# Nanobody design against a MepB family protein

Target, a MepB family protein from Staphylococcaceae: MYKDYISWKLLCNIQMEMSLRFNNIHIEDWNLEYEAFNFNFNQITFKSRLAKKTPKKAGYFVAFWHKDEQYKNVPFSVDESKDKLLINIIDGSKQGQFIFPKEMLQTKGVLKSDQHNGKMAMRVYPSWEVDLNQSALKTQSWQTPYFVNMSDVYHKDEVLSLYLD

Starting nanobody, numbered sequentially rather than by an antibody scheme: QVQLVETGGGLVQPGGSLRLSCTASGYTSDISFMNWVRQAPGKGLEWLSGIWADDPDTYYVDSVKGRFTISRDNAKNTLYLQMNSLQPDDTAVYFCARRIYDDETGQATEYWGQGTQVTVSS

Computed backbone of the complex, before any changes:
């Protein structure tokens, strides 16, 4: 099943180009419309997503929720989170990855904690998104350090640093 | 404020077909994912299929791939599930569910229909 994911095909290309291997691959129970699965690289754990293009709005949309015991959608908490949230973007010739560390997701209120209620979805703005309104530009600004544009030649040491840090 | 009503369930012999419909009312959404989910007797909920309101991509669990077809008619606010080659283990209550995303708040709210019974038996 996960081997048919277009996001997995991108990860396979990264494995080949960077001579690395992802392991411990597990399809998630929820968020299947975003190709949701987990994997490891070295001892670091990843939650993977493929973001959705939305024609009427800039950026891409992605979700990361699960069900509580009452079958209600809830955000992931800091304690439930993997080390990284990896959001793949594949939009024709444009492709790339956001690699968000858990600590940044906590700081930005994406993960539920004592200080934040958490989010079940968000918008991501790759470097190729231009002419953004002020709110989207502010969001893009904090996301940009975690984005690697892979549409053309990319810096492998930058990818490796985001995966391992 | 979103109400979903399923129709089209019933009794069918093995190998038969049914078409389920789910009509929505009171609905307004920017980003919406529409789903079919079933619950067999004594079992938990099983997600079957989904489709976006604004794009044609469809999603299926492997067990129904090739037998079930999801579709929608946005003009009628109606979601469909065409079920072919039905077998006794397809017997379940079938629900439609709609997940509405709010990208300003980051919330994902689900609305559920009451379900329609499908029984596959000789």
């Amino acid at each position: 099943m996960y081997k048919d994911y277009i996001s997995w095909k991108l990860l396979c290309n990264i494995q080949m180009e960077m001579s690395l291997r992802f392991n411990n691959i597990h399809i998630e129970d929820w968020n299947l419309e975003y190709e949701a699965f987990n994997f490891n690289f070295n001892q670091i754990t990843f939650k993977s997503r493929l973001a959705k293009k939305t024609p009427k709005k800039a950026g891409y949309f992605v979700a990361f929720w699960h069900k509580d015991e009452q079958y209600k959608n809830v955000p992931f908490s800091v304690d439930e989170s993997k080390d990284k949230l990896l959001i793949n973007i594949i939009d024709g010739s444009k492709q790339g990855q956001f690699i968000f560390p858990k600590e940044m997701l906590q700081t930005k209120g994406v993960l539920k904690s004592d200080q934040h209620n958490g989010k079940m979805a968000m918008r991501v703005y790759p470097s190729w998104e231009v002419d953004l309104n002020q709110s989207a530009l502010k969001t893009q600004s904090w996301q940009t350090p975690y984005f690697v544009n892979m549409s053309d030649v990319y810096h492998k040491d930058e990818v490796l640093s985001l995966y391992l840090d | 404020q979103v109400q979903l009503v399923e129709t089209g369930g019933g009794l069918v012999q093995p190998g038969g077909s049914l078409r389920l419909s789910c009509t929505a009312s009171g609905y307004t959404s920017d980003i919406s994912f529409m789903n079919w989910v079933r619950q067999a007797p004594g079992k938990g909920l099983e997600w079957l299929s989904g489709i976006w309101a604004d794009d044609p991509d469809t999603y299926y669990v492997d067990s129904v791939k090739g037998r079930f077809t999801i579709s929608r008619d946005n003009a009628k606010n109606t979601l469909y599930l065409q079920m072919n080659s039905l077998q006794p283990d397809d017997t379940a209550v079938y629900f439609c569910a709609r997940r509405i995303y709010d990208d300003e708040t980051g919330q994902a709210t689900e609305y559920w229909g009451q379900g329609t019974q499908v029984t596959v038996s000789s």

Every structure here, and every gain, loss or lack of change in binding, is computed rather than measured.

## Round 1

What does leucine in place of the binder's Tyr101, in CDR3, do?

Result: It is predicted to weaken binding greatly. Tyr101 hydrogen-bonds to target Glu33 and Trp65 and lies against Tyr34, Phe61 and Ala63. The variant cannot be placed reliably, but leucine's lack of both ring and hydroxyl is a likely cause. The starting sequence remains the working design.

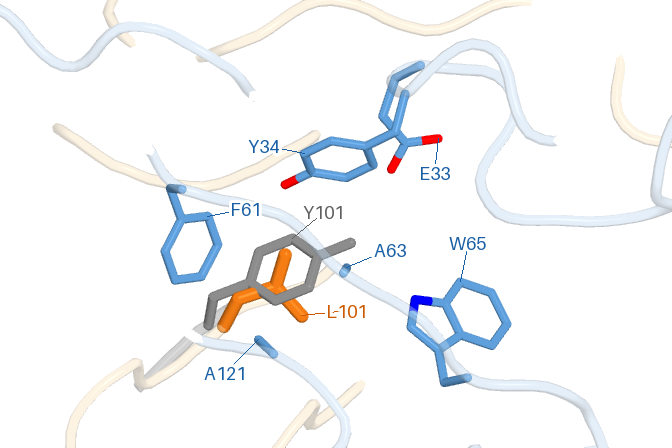
Leucine (orange) in place of Tyr101 (gray), with target residues (blue) including Glu33, Phe61 and Trp65. Throughout, dashed lines are the polar contacts of just the one model drawn; the text goes by what most predictions agree on, which may be fewer bonds.

## Round 2

How does lysine in place of CDR3's Arg99 fare?

Result: Predicted binding is much weaker, and the swap is dropped. Arg99 forms a salt bridge with target Glu33 and rests on Trp65, whereas the variant's pose is uncertain. Lysine keeps the charge, so arginine's broad, flat end may be what matters.

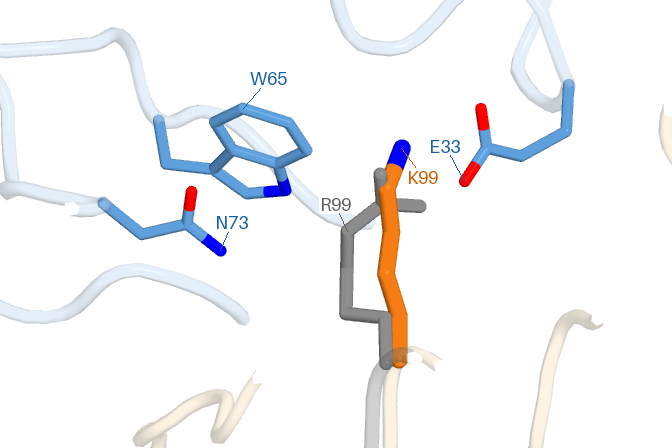
Lysine in place of Arg99, beside target Glu33, Trp65 and Asn73.

## Round 3

What follows from serine in place of Ala53 in CDR2 and valine in place of Ile100 in CDR3?

Result: The pair is predicted to weaken binding and is discarded. Neither original residue touches the target consistently, and the variant has no dependable pose, so contacts do not explain the loss.

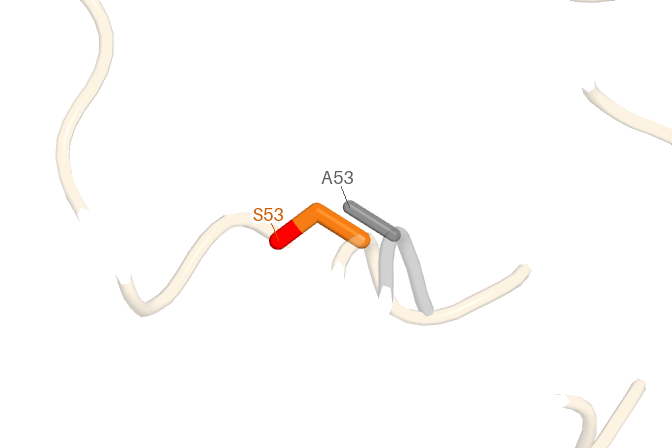
Serine in place of Ala53, with no target residue near enough to draw.

## Round 4

What about threonine in place of Gly106 and histidine in place of Glu110, both in CDR3?

Result: Predicted binding is essentially unchanged, and the working design stays. Gly106 makes backbone-to-backbone hydrogen bonds with target Met120 and Ala121; threonine keeps the first and leans on Lys119. His110 hydrogen-bonds to target Lys67, where glutamate made a salt bridge and also touched Asn73. Gains and losses may cancel.

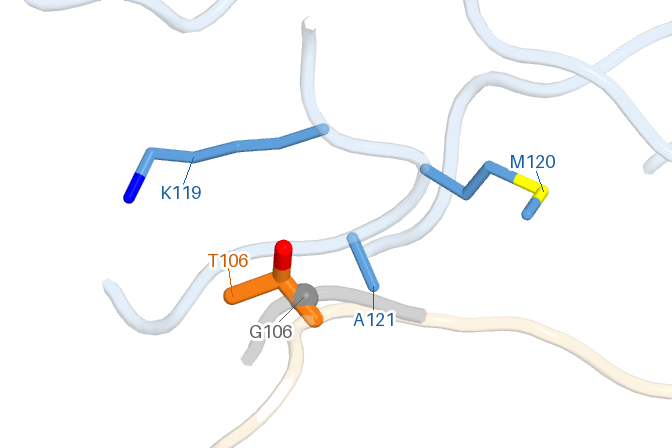
Threonine in place of Gly106, alongside target Lys119, Met120 and Ala121.

## Round 5

What happens with tyrosine in place of CDR1's Phe33?

Result: This swap is predicted to weaken binding sharply and is not kept. Binder Phe33 sits against target Glu33. The added hydroxyl may crowd that spot, though there is no trustworthy pose to show it.

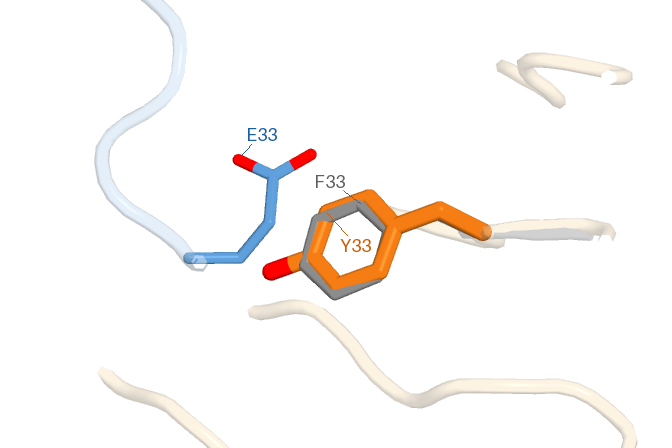
Tyrosine in place of Phe33, next to target Glu33.

## Round 6

How does CDR3 respond to histidine in place of Arg99 and phenylalanine in place of Gln107?

Result: Much weaker binding is predicted, so both are dropped. Arg99 contacts target Glu33 and Trp65, and binder Gln107 touches target Met120. The new contacts are uncertain. Histidine may be too short for its site, but either swap could be responsible.

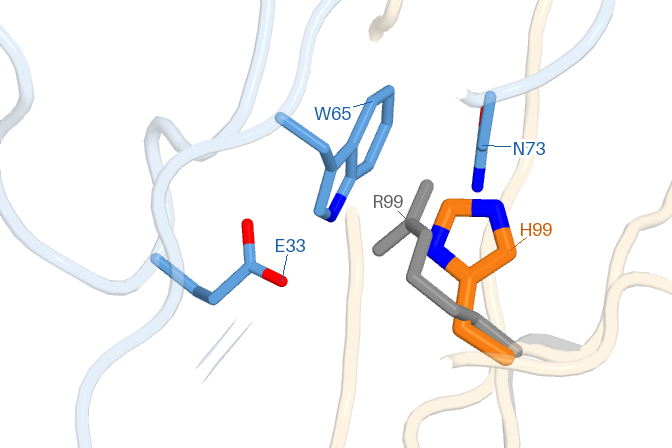
Histidine in place of Arg99, near target Glu33, Trp65 and Asn73.

## Round 7

What do phenylalanine in place of Tyr101 and proline in place of Asp103 do in CDR3?

Result: Together they are predicted to weaken binding greatly, and neither is retained. Phenylalanine lacks tyrosine's hydrogen-bonding hydroxyl. Proline cannot reproduce aspartate's salt bridges to target Lys57 and Arg123, and it constrains the backbone. Either could matter; the variant's placement is unresolved.

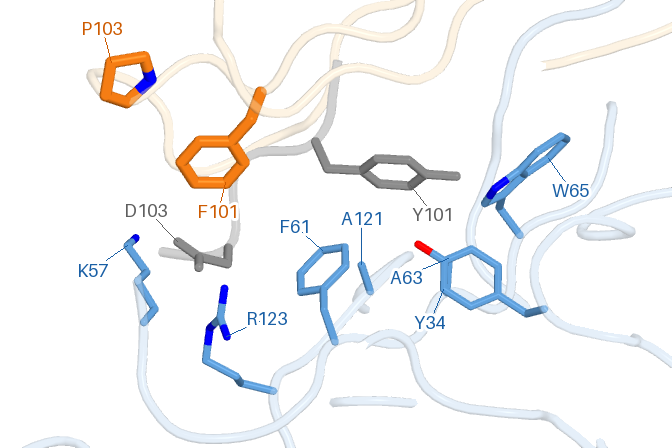
Phenylalanine and proline in place of Tyr101 and Asp103, overlaid on the earlier pose, with target Lys57, Phe61, Trp65 and Arg123.

## Round 8

What comes of lysine in place of Arg99 with glycine in place of Asp103, again in CDR3?

Result: Predicted binding weakens steeply, leaving the working design as it is. No reliable pose emerges. Glycine removes the charge that pairs with target Lys57 and Arg123, but lysine alone already causes a large predicted loss, so glycine's share is unknown.

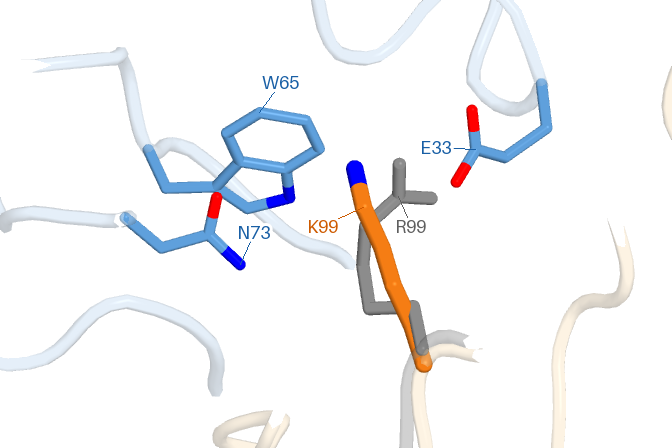
Lysine in place of Arg99, overlaid on the earlier pose, with target Glu33, Trp65 and Asn73.

## Round 9

How do tyrosine in place of Arg99 and leucine in place of Ala108 fare in CDR3?

Result: They are predicted to strengthen binding, and both enter the working design. Tyr99 stays on target Trp65 without the salt bridge to Glu33. Ala108 touched target Met120 and made a backbone hydrogen bond to Asn73; leucine packs against both and reaches Trp65.

Elsewhere, framework Leu45 and Trp47 gain contact with target Trp30, while binder Trp52 and Tyr101 lose contact with target Glu33. Fuller burial of the target's tryptophans plausibly outweighs the lost polar bonds, though this round cannot separate the swaps.

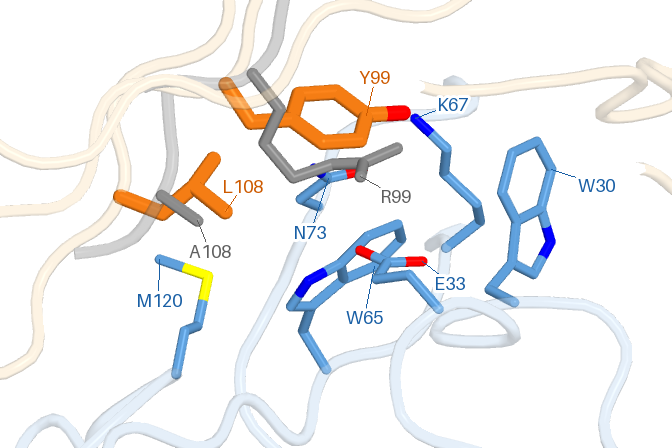
Tyrosine and leucine in place of Arg99 and Ala108, among target Trp30, Glu33, Trp65, Asn73 and Met120.

## Round 10

What about leucine in place of CDR1's Phe33 and phenylalanine in place of CDR2's Tyr59?

Result: Binding is predicted to weaken relative to the new working design, so neither stays. Both positions still touch target Glu33. Losing a ring or a hydroxyl may loosen the fit, but the contacts give no clear explanation.

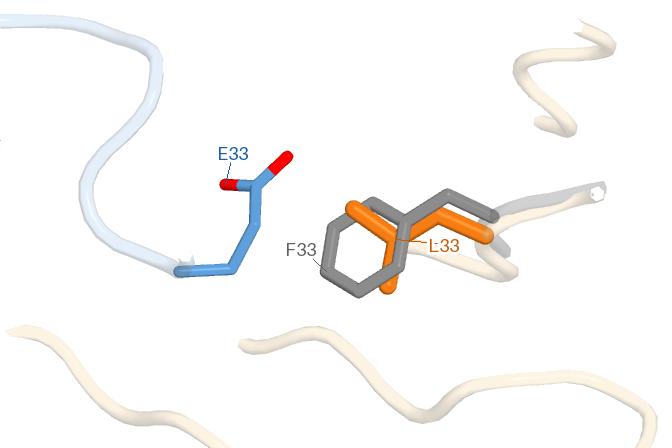
Leucine in place of Phe33, beside target Glu33.

## Round 11

What does methionine in place of CDR1's Ile31 do?

Result: It is predicted to strengthen binding greatly and joins the working design. Both side chains lie against target Phe61, and binder Trp52 loses contact with target Tyr34, so the contacts alone do not explain the gain. Longer, unbranched methionine may fit the Phe61 ring more closely.

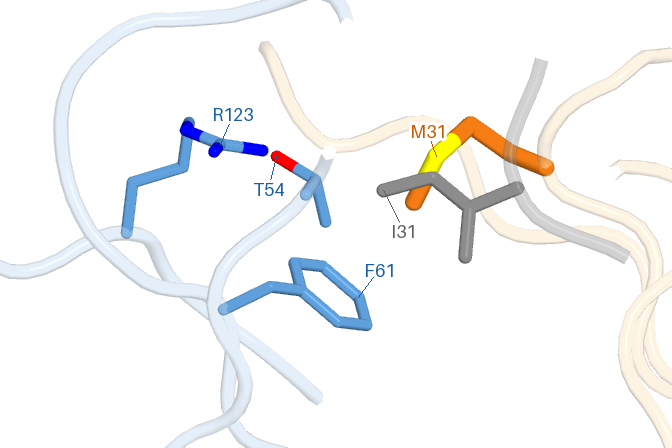
Methionine in place of Ile31, with target Thr54, Phe61 and Arg123.

## Round 12

What follows from isoleucine in place of Met31 in CDR1 and serine in place of Thr105 in CDR3?

Result: Weaker binding is predicted, and the pair is set aside. Ile31 still meets target Phe61. Binder Thr105 makes a backbone hydrogen bond to target Lys119, which serine only grazes. Undoing the previous swap probably contributes; serine's own effect is not isolated.

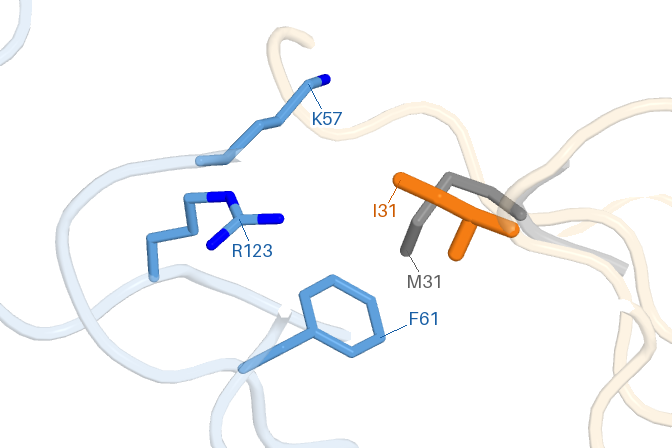
Isoleucine in place of Met31, with target Lys57, Phe61 and Arg123.

## Round 13

How does CDR3 respond to arginine in place of Tyr99 and proline in place of Leu108?

Result: The combination is predicted to weaken binding and is dropped. Arginine restores the salt bridge to target Glu33, and proline keeps leucine's partners. However, the binder shifts: its Leu45 and Trp47 leave target Trp30, and Leu45 also leaves target Tyr71. That lost packing may contribute.

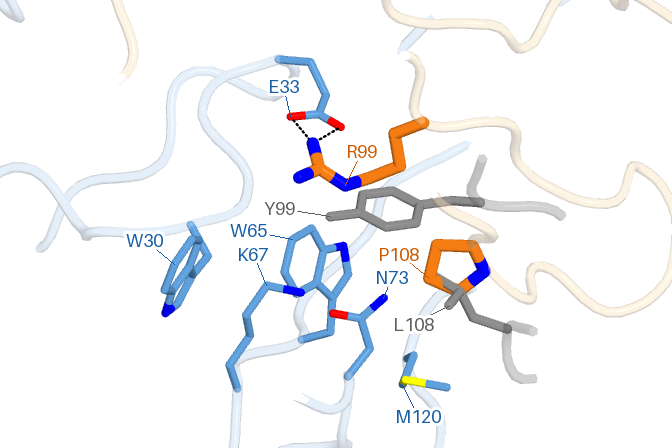
Arginine and proline in place of Tyr99 and Leu108, among target Trp30, Glu33, Trp65, Asn73 and Met120.

## Round 14

What happens with tryptophan in place of CDR3's Gly106?

Result: Predicted binding weakens, so glycine stays. Tryptophan spreads over target Phe61, Lys119, Ala121, Met122 and Arg123, but the backbone hydrogen bond to Ala121 disappears. Binder Asp103 also loses its salt bridge to target Arg123. The bulky ring seems to displace more than it repays.

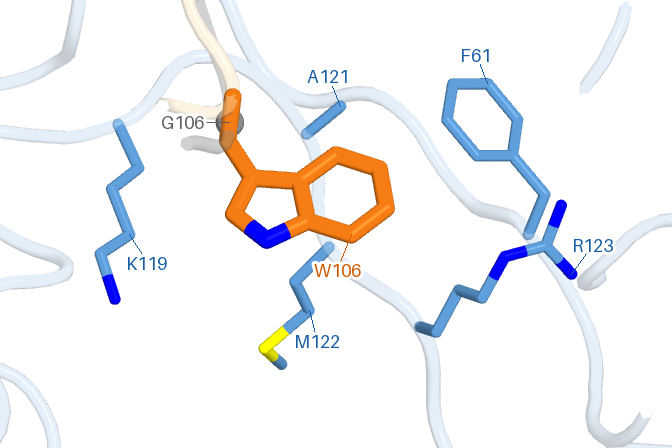
Tryptophan in place of Gly106, with target Phe61, Lys119, Ala121, Met122 and Arg123.

## Round 15

What does arginine in place of CDR3's Tyr99 do alone?

Result: It is predicted to weaken binding, and tyrosine is retained. Arginine touches target Trp65 and regains the Glu33 salt bridge, while binder Glu110 loses its contact with target Lys72 and its hydrogen bond to the Asn73 backbone. With Leu108 present, tyrosine itself is therefore favored, perhaps because its ring suits target Trp65 better.

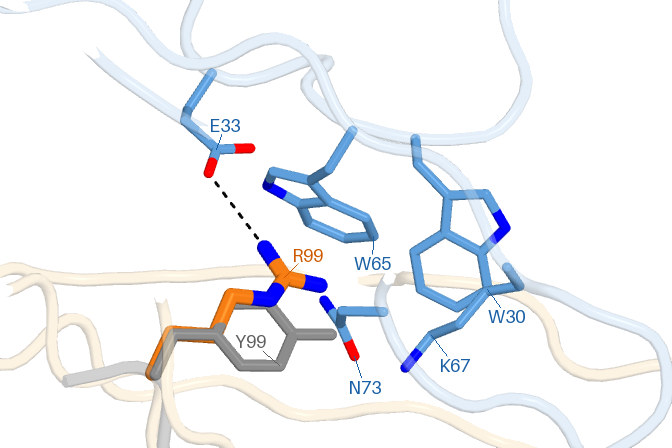
Arginine in place of Tyr99, near target Glu33, Trp65 and Asn73.

## Round 16

How do glycine in place of Asp30 and leucine in place of Phe33 fare in CDR1?

Result: They are predicted to weaken binding sharply, and neither is kept. Glycine gives up aspartate's salt bridge to target Lys56, while leucine still touches target Glu33. The missing bridge is a plausible cause, but Leu33 also features in round 10's loss and may share responsibility.

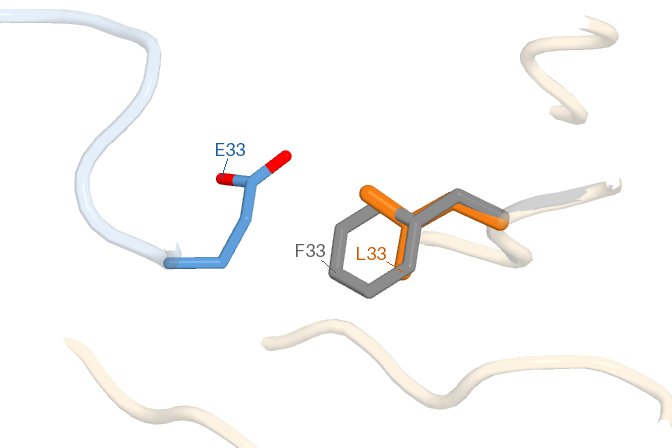
Leucine in place of Phe33, against target Glu33.

## What this target wants from a binder

The best design comes from round 11, with methionine in place of Ile31, tyrosine in place of Arg99 and leucine in place of Ala108. Its interface is modelled with confidence, and it is predicted to bind much more strongly than the starting nanobody.

Final sequence: QVQLVETGGGLVQPGGSLRLSCTASGYTSDMSFMNWVRQAPGKGLEWLSGIWADDPDTYYVDSVKGRFTISRDNAKNTLYLQMNSLQPDDTAVYFCARYIYDDETGQLTEYWGQGTQVTVSS

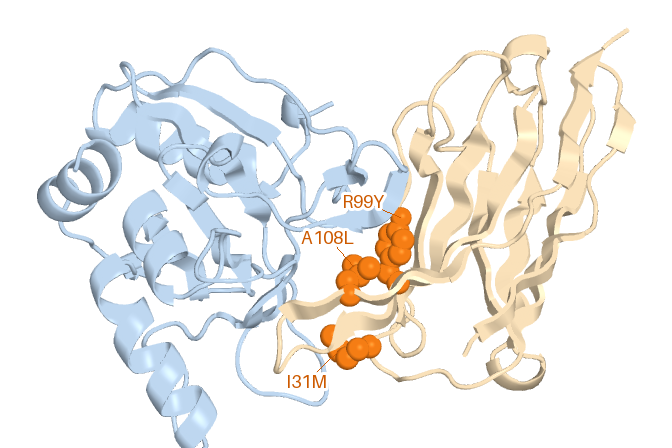
The final complex, with the target pale blue, the binder pale orange and the changed side chains as orange spheres.

The predictions favor hydrophobic and aromatic side chains over the target's exposed rings: binder Met31 and Tyr101 on target Phe61, binder Tyr99 and Leu108 on target Trp65, and framework Val37, Leu45 and Trp47 on target Trp30.

Around that packing, the favored design meets basic residues with acids. Binder Asp30, Asp55 and Glu110 pair with target Lys56, Lys52 and Lys67 respectively, and binder Asp103 with target Lys57 and Arg123, although no swap tests these acids alone. A small residue at binder position 106 is preferred, with glycine allowing backbone bonds to both target Met120 and Ala121.

In the binder, the predictions argue against leucine at 101, tyrosine at 33, tryptophan at 106 and lysine at 99. They also disfavor returning to arginine at 99, despite the salt bridge it offers.